The binder covered a mostly helical face of dynein light chain from Schistosomatidae, along with the adjoining N-terminal loop and the start of a strand. This surface mixed small hydrophobic patches with charged side chains and exposed backbone groups.

Target sequence: MSFGKAVVKNADMEPVMQEDAVQIAAVAREKYEVDKDIATYIKQHFDRKYGRTWHCIVGKQYGSDVSHEERSFIYFFLGDRAILLYKSG

Starting nanobody (VHH): EVQLVESGGGLVQPGGSLRLSCAASGFDFDYYAMSWVRQAPGKGLEWVATIRDIGDVIDYVDSVKGRFTISRDNAKKSLYLQMNSLRAEDTAVYYCARISILNGGKDYRGQGTLVTVSS

A model of the two together, with the target as the first chain:
């Protein structure tokens, strides 16, 4: 079952990386129910593929303010989850 | 240029089996989820199955679960659909697809391969 289209709210990231982020998030949501496990899965994929260090937050509703490297930030909704993914370190 | 070329369709009796293949080129196949979709005569497109690039997560539409198996060979840039216990309702043109889940993203599919299940 798919969670529908991702809605990107804010991004500083190349389009191909944005597609990868939303695709891996869809897989993570199919595999895991716990938000922390979803976040870990996404973060680890990005660390392996694009280099360390990525951070990921998953939840239904939260505020955030982060500093991030250029071209390494995306905040999007997939179904009823908000997903923040960015590189800092 | 993204290209997807399906093959392996044909005429088969109910209860029979077919294996569909899709050759992909023009993109980094290893990094994309891939899907099979189908279109029965006079109907809209129906999603059938999706396989991910990063694991063994496989998802199927309920009507084919237990009968169809999606697989991929990243070295050969190929996607497969093994169809067993075929039914008349499986008659359709089957398409290999790369479906974007970004709003405004682009979907790609091939020309399709016809599967006809008839007595």
């Amino acid at each position: 079952m798919s969670f529908g289209k991702a809605v990107v709210k804010n991004a500083d990231m190349e389009p191909v990386m944005q597609e990868d982020a939303v695709q891996i998030a869809a897989v993570a949501r199919e595999k895991y129910e716990v938000d922390k496990d979803i976040a870990t899965y996404i973060k680890q994929h990005f660390d392996r593929k694009y280099g360390r260090t990525w951070h990921c937050i998953v939840g239904k509703q939260y505020g955030s303010d982060v500093s991030h490297e250029e071209r390494s930030f995306i905040y999007f909704f997939l179904g009823d989850r908000a997903i923040l993914l960015y590189k800092s370190g | 240029e993204v290209q997807l070329v399906e093959s392996g369709g044909g005429l088969v009796q109910p209860g029979g089996s077919l294996r569909l293949s899709c050759a992909a080129s023009g993109f980094d196949f290893d990094y994309y989820a891939m899907s099979w979709v189908r279109q029965a005569p006079g109907k809209g497109l129906e999603w059938v199955a999706t396989i991910r690039d990063i694991g063994d997560v496989i998802d199927y539409v309920d009507s084919v679960k237990g009968r169809f198996t999606i697989s991929r060979d990243n070295a050969k840039k190929s996607l497969y659909l093994q169809m067993n216990s075929l039914r008349a309702e499986d008659t359709a043109v089957y398409y290999c697809a790369r479906i974007s889940i970004l709003n405004g993203g682009k979907d790609y599919r091939g020309q399709g391969t016809l599967v006809t299940v008839s007595s």

All structures and binding outcomes here were computational estimates, and none was measured. Residues are numbered sequentially along each chain, not by an antibody scheme. Every change was made in the binder, and each variant was compared with the parent, the best design up to that point.

At the start, most contacts came from CDR3. Its I101 and N103 paired backbone to backbone with target A6, S100 hydrogen-bonded to target K5 and E19, and I101 and L102 lay against target V22. In CDR2, R52 and I54 rested on target V27, and R52 formed a salt bridge with target E30.

The variant Y32K/A33S/D56W/L102Y ranked worse than the starting design. Binder positions 32, 33 and 56 had only grazed the target, whereas L102 had sat against target Q18, E19 and V22. A bulkier, more polar tyrosine may have fitted poorly there, but the variant had no reliable pose, and no single change could be blamed.

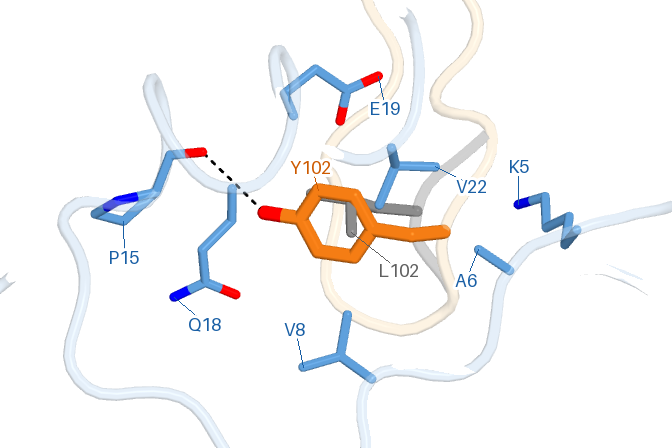
L102Y is shown near target Q18, E19 and V22, with the old side chain in gray, the new one in orange and target residues in blue. Only one of the repeated predictions is pictured each time, with dashes for its possible hydrogen bonds; the text counts only contacts that most of the models share.

With A33F in CDR1, predicted affinity stayed about the same. Alanine had scarcely reached target Q23, while phenylalanine lay across Q23, I24 and V27 in a shifted pose. The added contact brought no clear advantage, and the change was not kept.

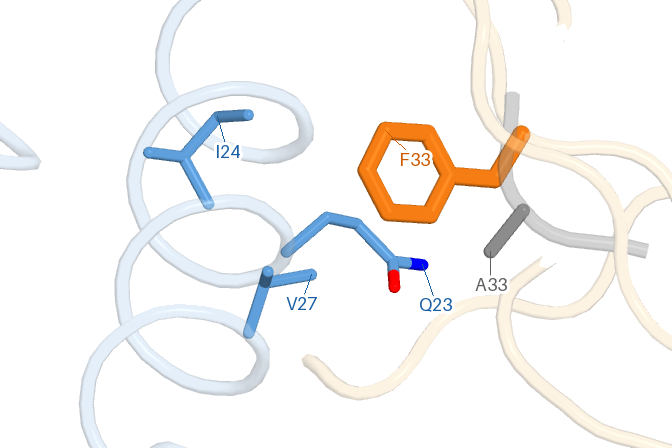
A33F is shown with target Q23, I24 and V27.

Predicted binding was weaker for R52G/D56A/S100N/I101S. Glycine could not supply the salt bridge to target E30, and serine lacked the hydrophobic bulk that I101 had set against target V22 and Q23. Either loss could have mattered, though the complex was too uncertain to tell.

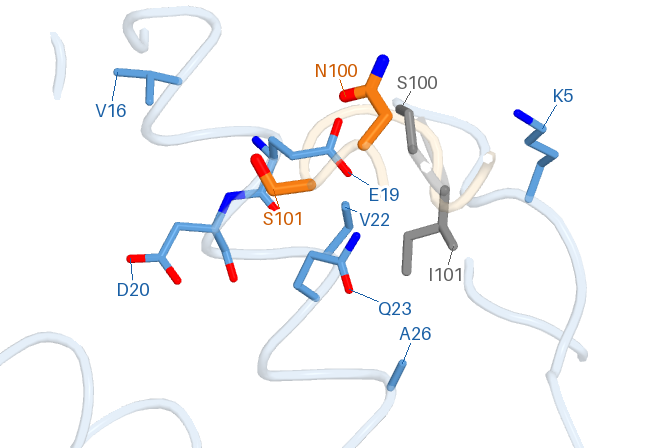
I101S and S100N are overlaid on the parent's pose, near target K5, E19, V22 and Q23.

D107T, in CDR3, was expected to reduce affinity. The aspartate had only brushed target K5, and the variant could not be placed with confidence. Attraction between the opposite charges may have helped the parent, but so slight a contact explained little.

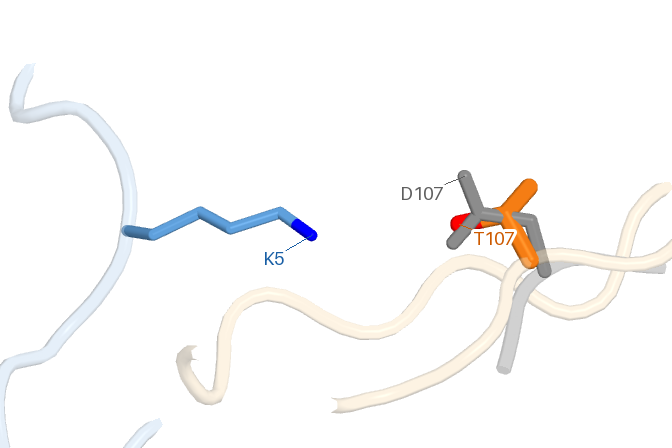
D107T is shown beside target K5.

Y31E/V57D/D59E/I101S was inferior by the score. Binder Y31 had leaned on target K49, while V57 had been at the fringe of target E30, where an aspartate might be repelled. Serine again replaced the hydrophobic side chain at 101. No dependable pose emerged, and these possible causes could not be separated.

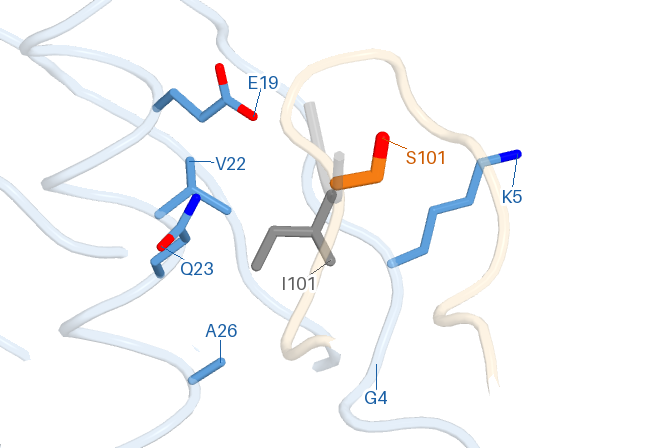
I101S is shown with target E19, V22, Q23 and A26.

Predicted affinity decreased with R52K/D59R/S100I/N103T, so the starting design remained the parent. Lysine kept the charge that had paired with target E30 but had a different reach, and isoleucine lacked the hydroxyl of S100, which had bonded to target E19. Without a trustworthy pose, the result said little about any one change.

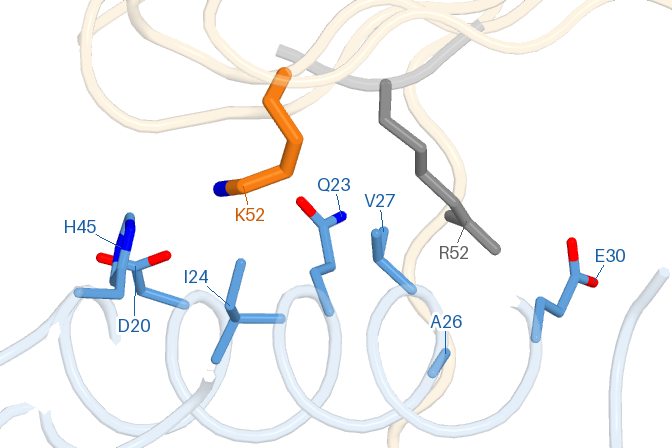
R52K is shown near target I24, V27 and E30.

A33F/I54L/I101L/N103E ranked better and became the parent. Binder L101 kept the contacts of isoleucine, and E103 kept the backbone bond to target A6 while adding contact with V7. Binder F33 rested on target Q23, and L54 had no steady partner. The pose shifted: binder D53 gained a salt bridge with target K49, Y32 met target V16, and R52 traded target E30 for a hydrogen bond to H45. The benefit may have come from this reseating, and it belonged to the changes as a group.

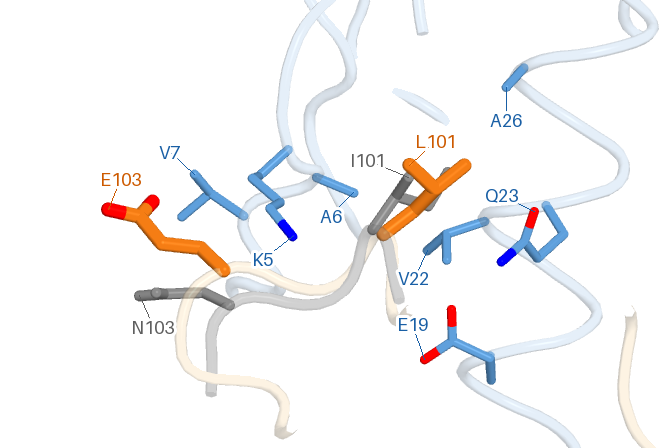
I101L and N103E are shown with target A6, V7, E19, V22 and Q23.

L101W weakened predicted binding. Tryptophan preserved the backbone bonds to target A6 and E19, but touched M1 and A26 in place of V22. Hydrogen bonds from binder I99 to target Q23 and from R52 to target H45 were lost, although D107 gained a salt bridge with target K5. The large ring probably could not settle where leucine had.

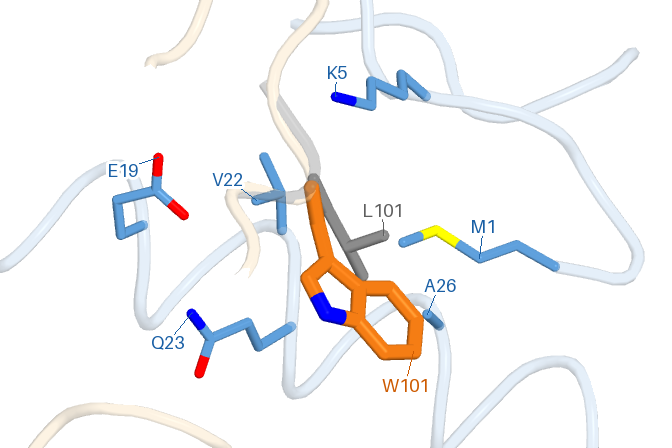
L101W is shown among target M1, V22, Q23 and A26.

L102E ranked far worse. Leucine had covered target V22 and part of E19, so the change probably put a negative charge on a hydrophobic patch beside another acid. No reliable pose was available to confirm this.

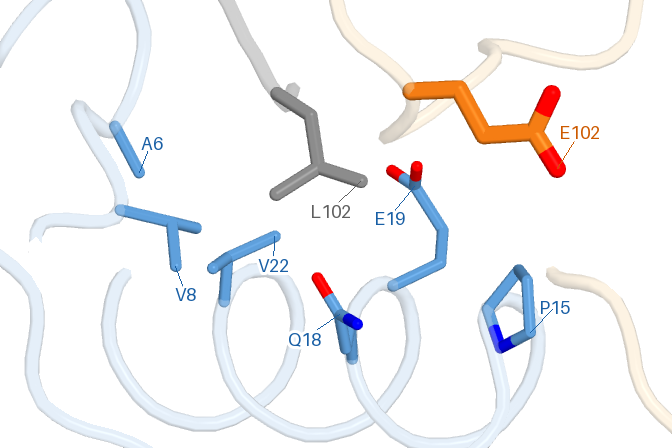
L102E is overlaid on the parent's pose, near target Q18, E19 and V22.

For E103Y, predicted affinity decreased sharply. Glutamate had lain against target V7 while its backbone paired with A6, and the variant's placement was uncertain. Since asparagine had made the same backbone bond, the ring's bulk may have disturbed the pairing, though the lost charge could also have mattered.

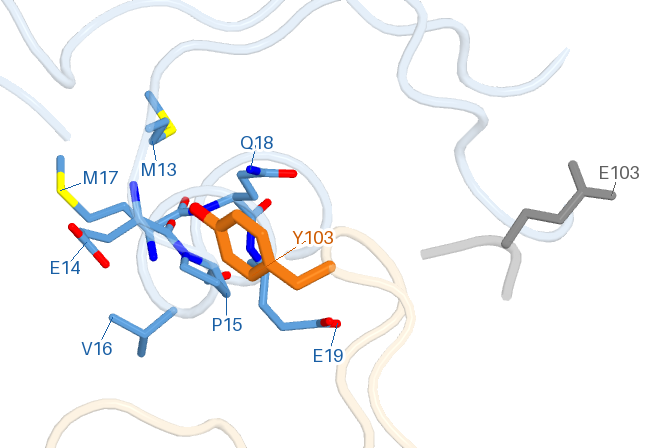
E103Y is overlaid on the parent's pose, with target residues M13 through E19.

F33Y was expected to enhance affinity and was carried forward. The ring stayed on target Q23, and its new hydroxyl hydrogen-bonded to target D20. Elsewhere, binder D107 gained a salt bridge with target K5, and R52 lost its bond to target H45. Tyrosine appeared to suit this site because it held a hydrogen-bond donor within reach of an acid.

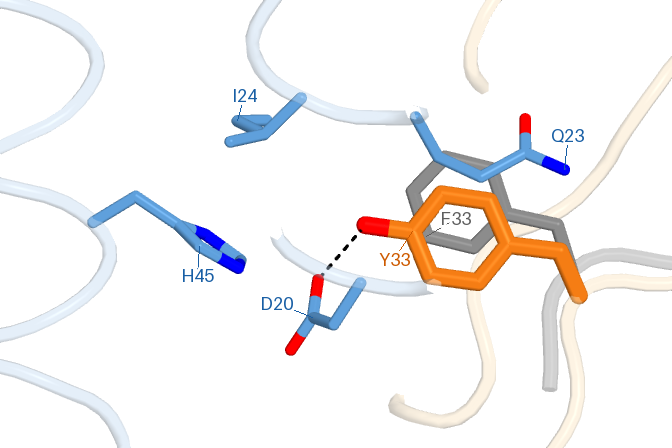
F33Y is shown with target D20, Q23, I24 and H45.

R52D, in CDR2, greatly increased predicted affinity and joined the parent. Arginine had touched target I24 and bonded to Y41, but it had also sat close to the positive target R48. Aspartate only skimmed target H45, while binder V57 settled onto target I24 and V27, and binder I58 left V27. Relief of charge repulsion and room for V57 were plausible reasons. Glycine had also removed this charge, but in an earlier parent and alongside other changes.

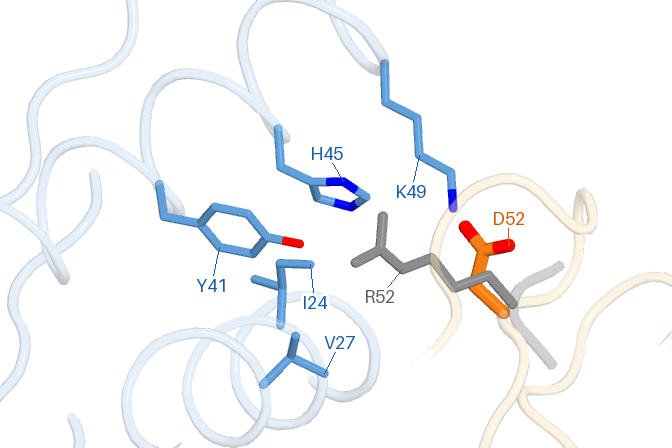
R52D is shown near target I24, V27, Y41 and H45.

Y33A was far inferior by the score. Alanine still touched target Q23 but lost both the hydrogen bond and the packing with D20. Binder V57 also came off target I24, and the salt bridge from D107 to target K5 disappeared. Together with the phenylalanine variants, this suggested that reaching target D20 mattered more than bulk alone.

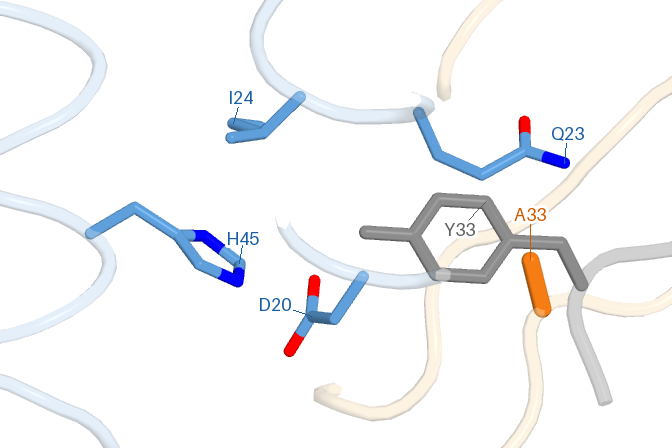
Y33A is shown with target D20, Q23 and I24.

Predicted binding was much weaker with Y33F/V57N/S100N/E103I. These changes removed the hydroxyl bonded to target D20, put a polar amide where valine had covered target I24 and V27, and altered CDR3 residues bonded to target K5 and A6. Reversing F33Y probably contributed, but no credible pose was found and the share of each change was unknown.

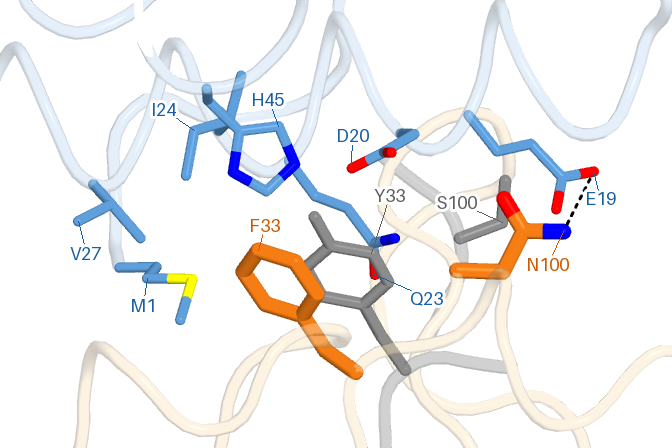
Y33F and S100N are shown near target E19, D20 and Q23.

L101Y was expected to reduce affinity greatly. Like tryptophan, tyrosine kept the backbone bonds but left target V22 and touched M1. The pose shifted, and binder V57 lost its hold on target I24 and V27, as did framework W47 on target M1. Both aromatic replacements thus pointed to a site better suited to an aliphatic side chain.

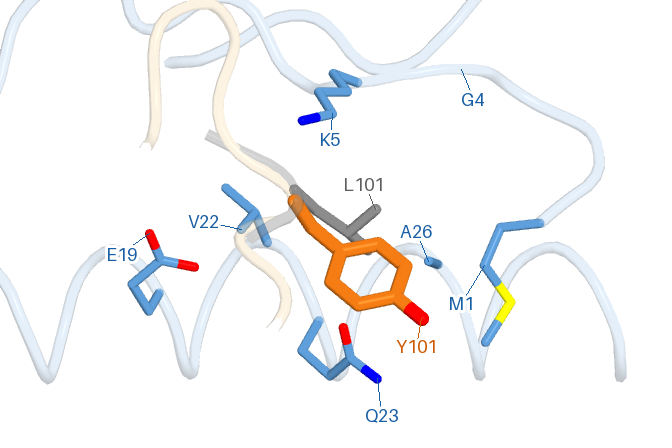
L101Y is shown among target M1, E19, V22 and Q23.

L54F, in CDR2, ranked about level with the parent, and leucine stayed. Both side chains lay against target K49, so the ring apparently offered nothing extra.

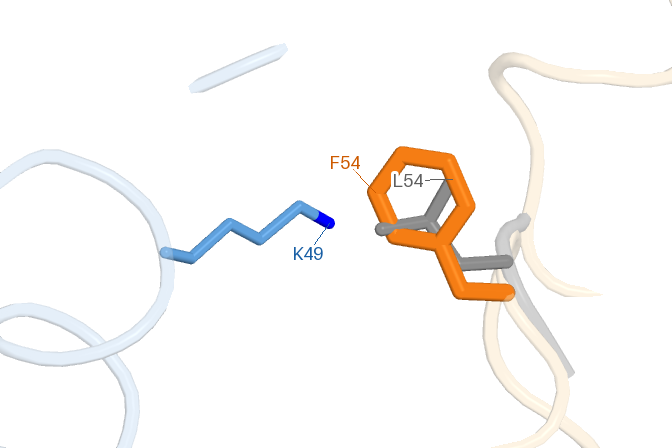
L54F is shown beside target K49.

S100I strengthened predicted binding and was kept. Isoleucine retained the backbone bond to target K5 and replaced serine's hydrogen bond to target E19 with packing, while the backbone of binder L102 gained a bond to E19. The glutamate thus still had a polar partner, and covering its side chain probably helped. The same change had appeared in R52K/D59R/S100I/N103T, a reminder that a group's result need not apply to each member or to another parent.

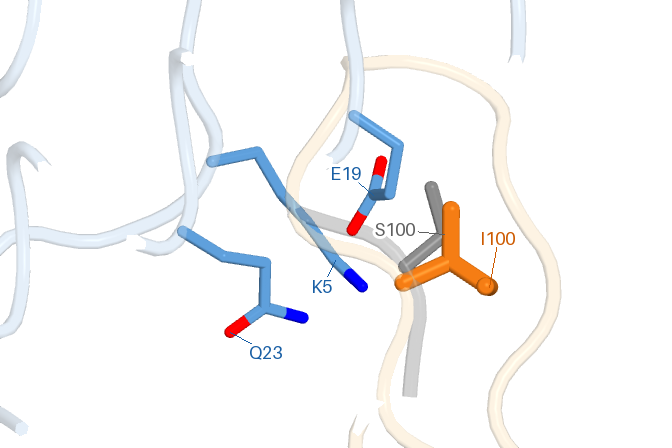
S100I is shown with target K5, E19 and Q23.

The best design overall carried A33Y/R52D/I54L/S100I/I101L/N103E. It ranked far better than the start, and its interface was predicted with confidence.

Final sequence: EVQLVESGGGLVQPGGSLRLSCAASGFDFDYYYMSWVRQAPGKGLEWVATIDDLGDVIDYVDSVKGRFTISRDNAKKSLYLQMNSLRAEDTAVYYCARIILLEGGKDYRGQGTLVTVSS

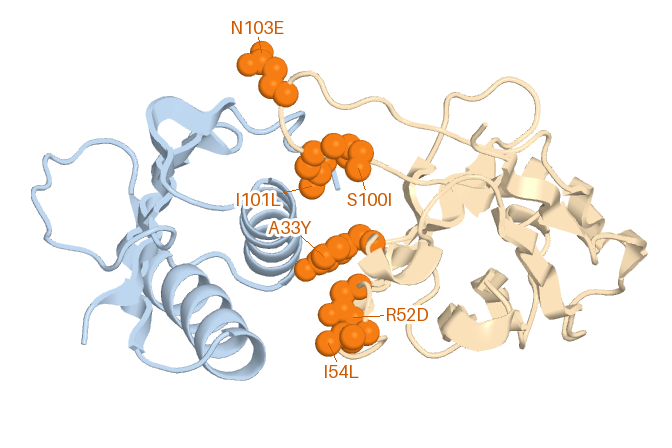
The whole final complex is shown with the target in pale blue, the binder in pale orange and the side chains that differ from the start as orange spheres.

Against this target, the predictions favored a CDR3 whose backbone, from binder positions 99 to 103, hydrogen-bonded to target K5, A6, E19 and Q23. They favored aliphatic side chains along that stretch, with I100, L101 and L102 covering the helix around target E19 and V22. Outside CDR3, they preferred tyrosine at binder position 33 to reach target D20, and a short acid over arginine at 52. Binder V57 on target I24 and V27 completed the modelled interface, with salt bridges from binder D53, D59 and D107 to target K49, K31 and K5, respectively. Position 54 accepted leucine or phenylalanine. The binder choices to avoid were aromatic rings at 101, glutamate at 102, tyrosine at 103, threonine at 107, loss of the hydroxyl at 33 and, by inference, positive charge close to target R48.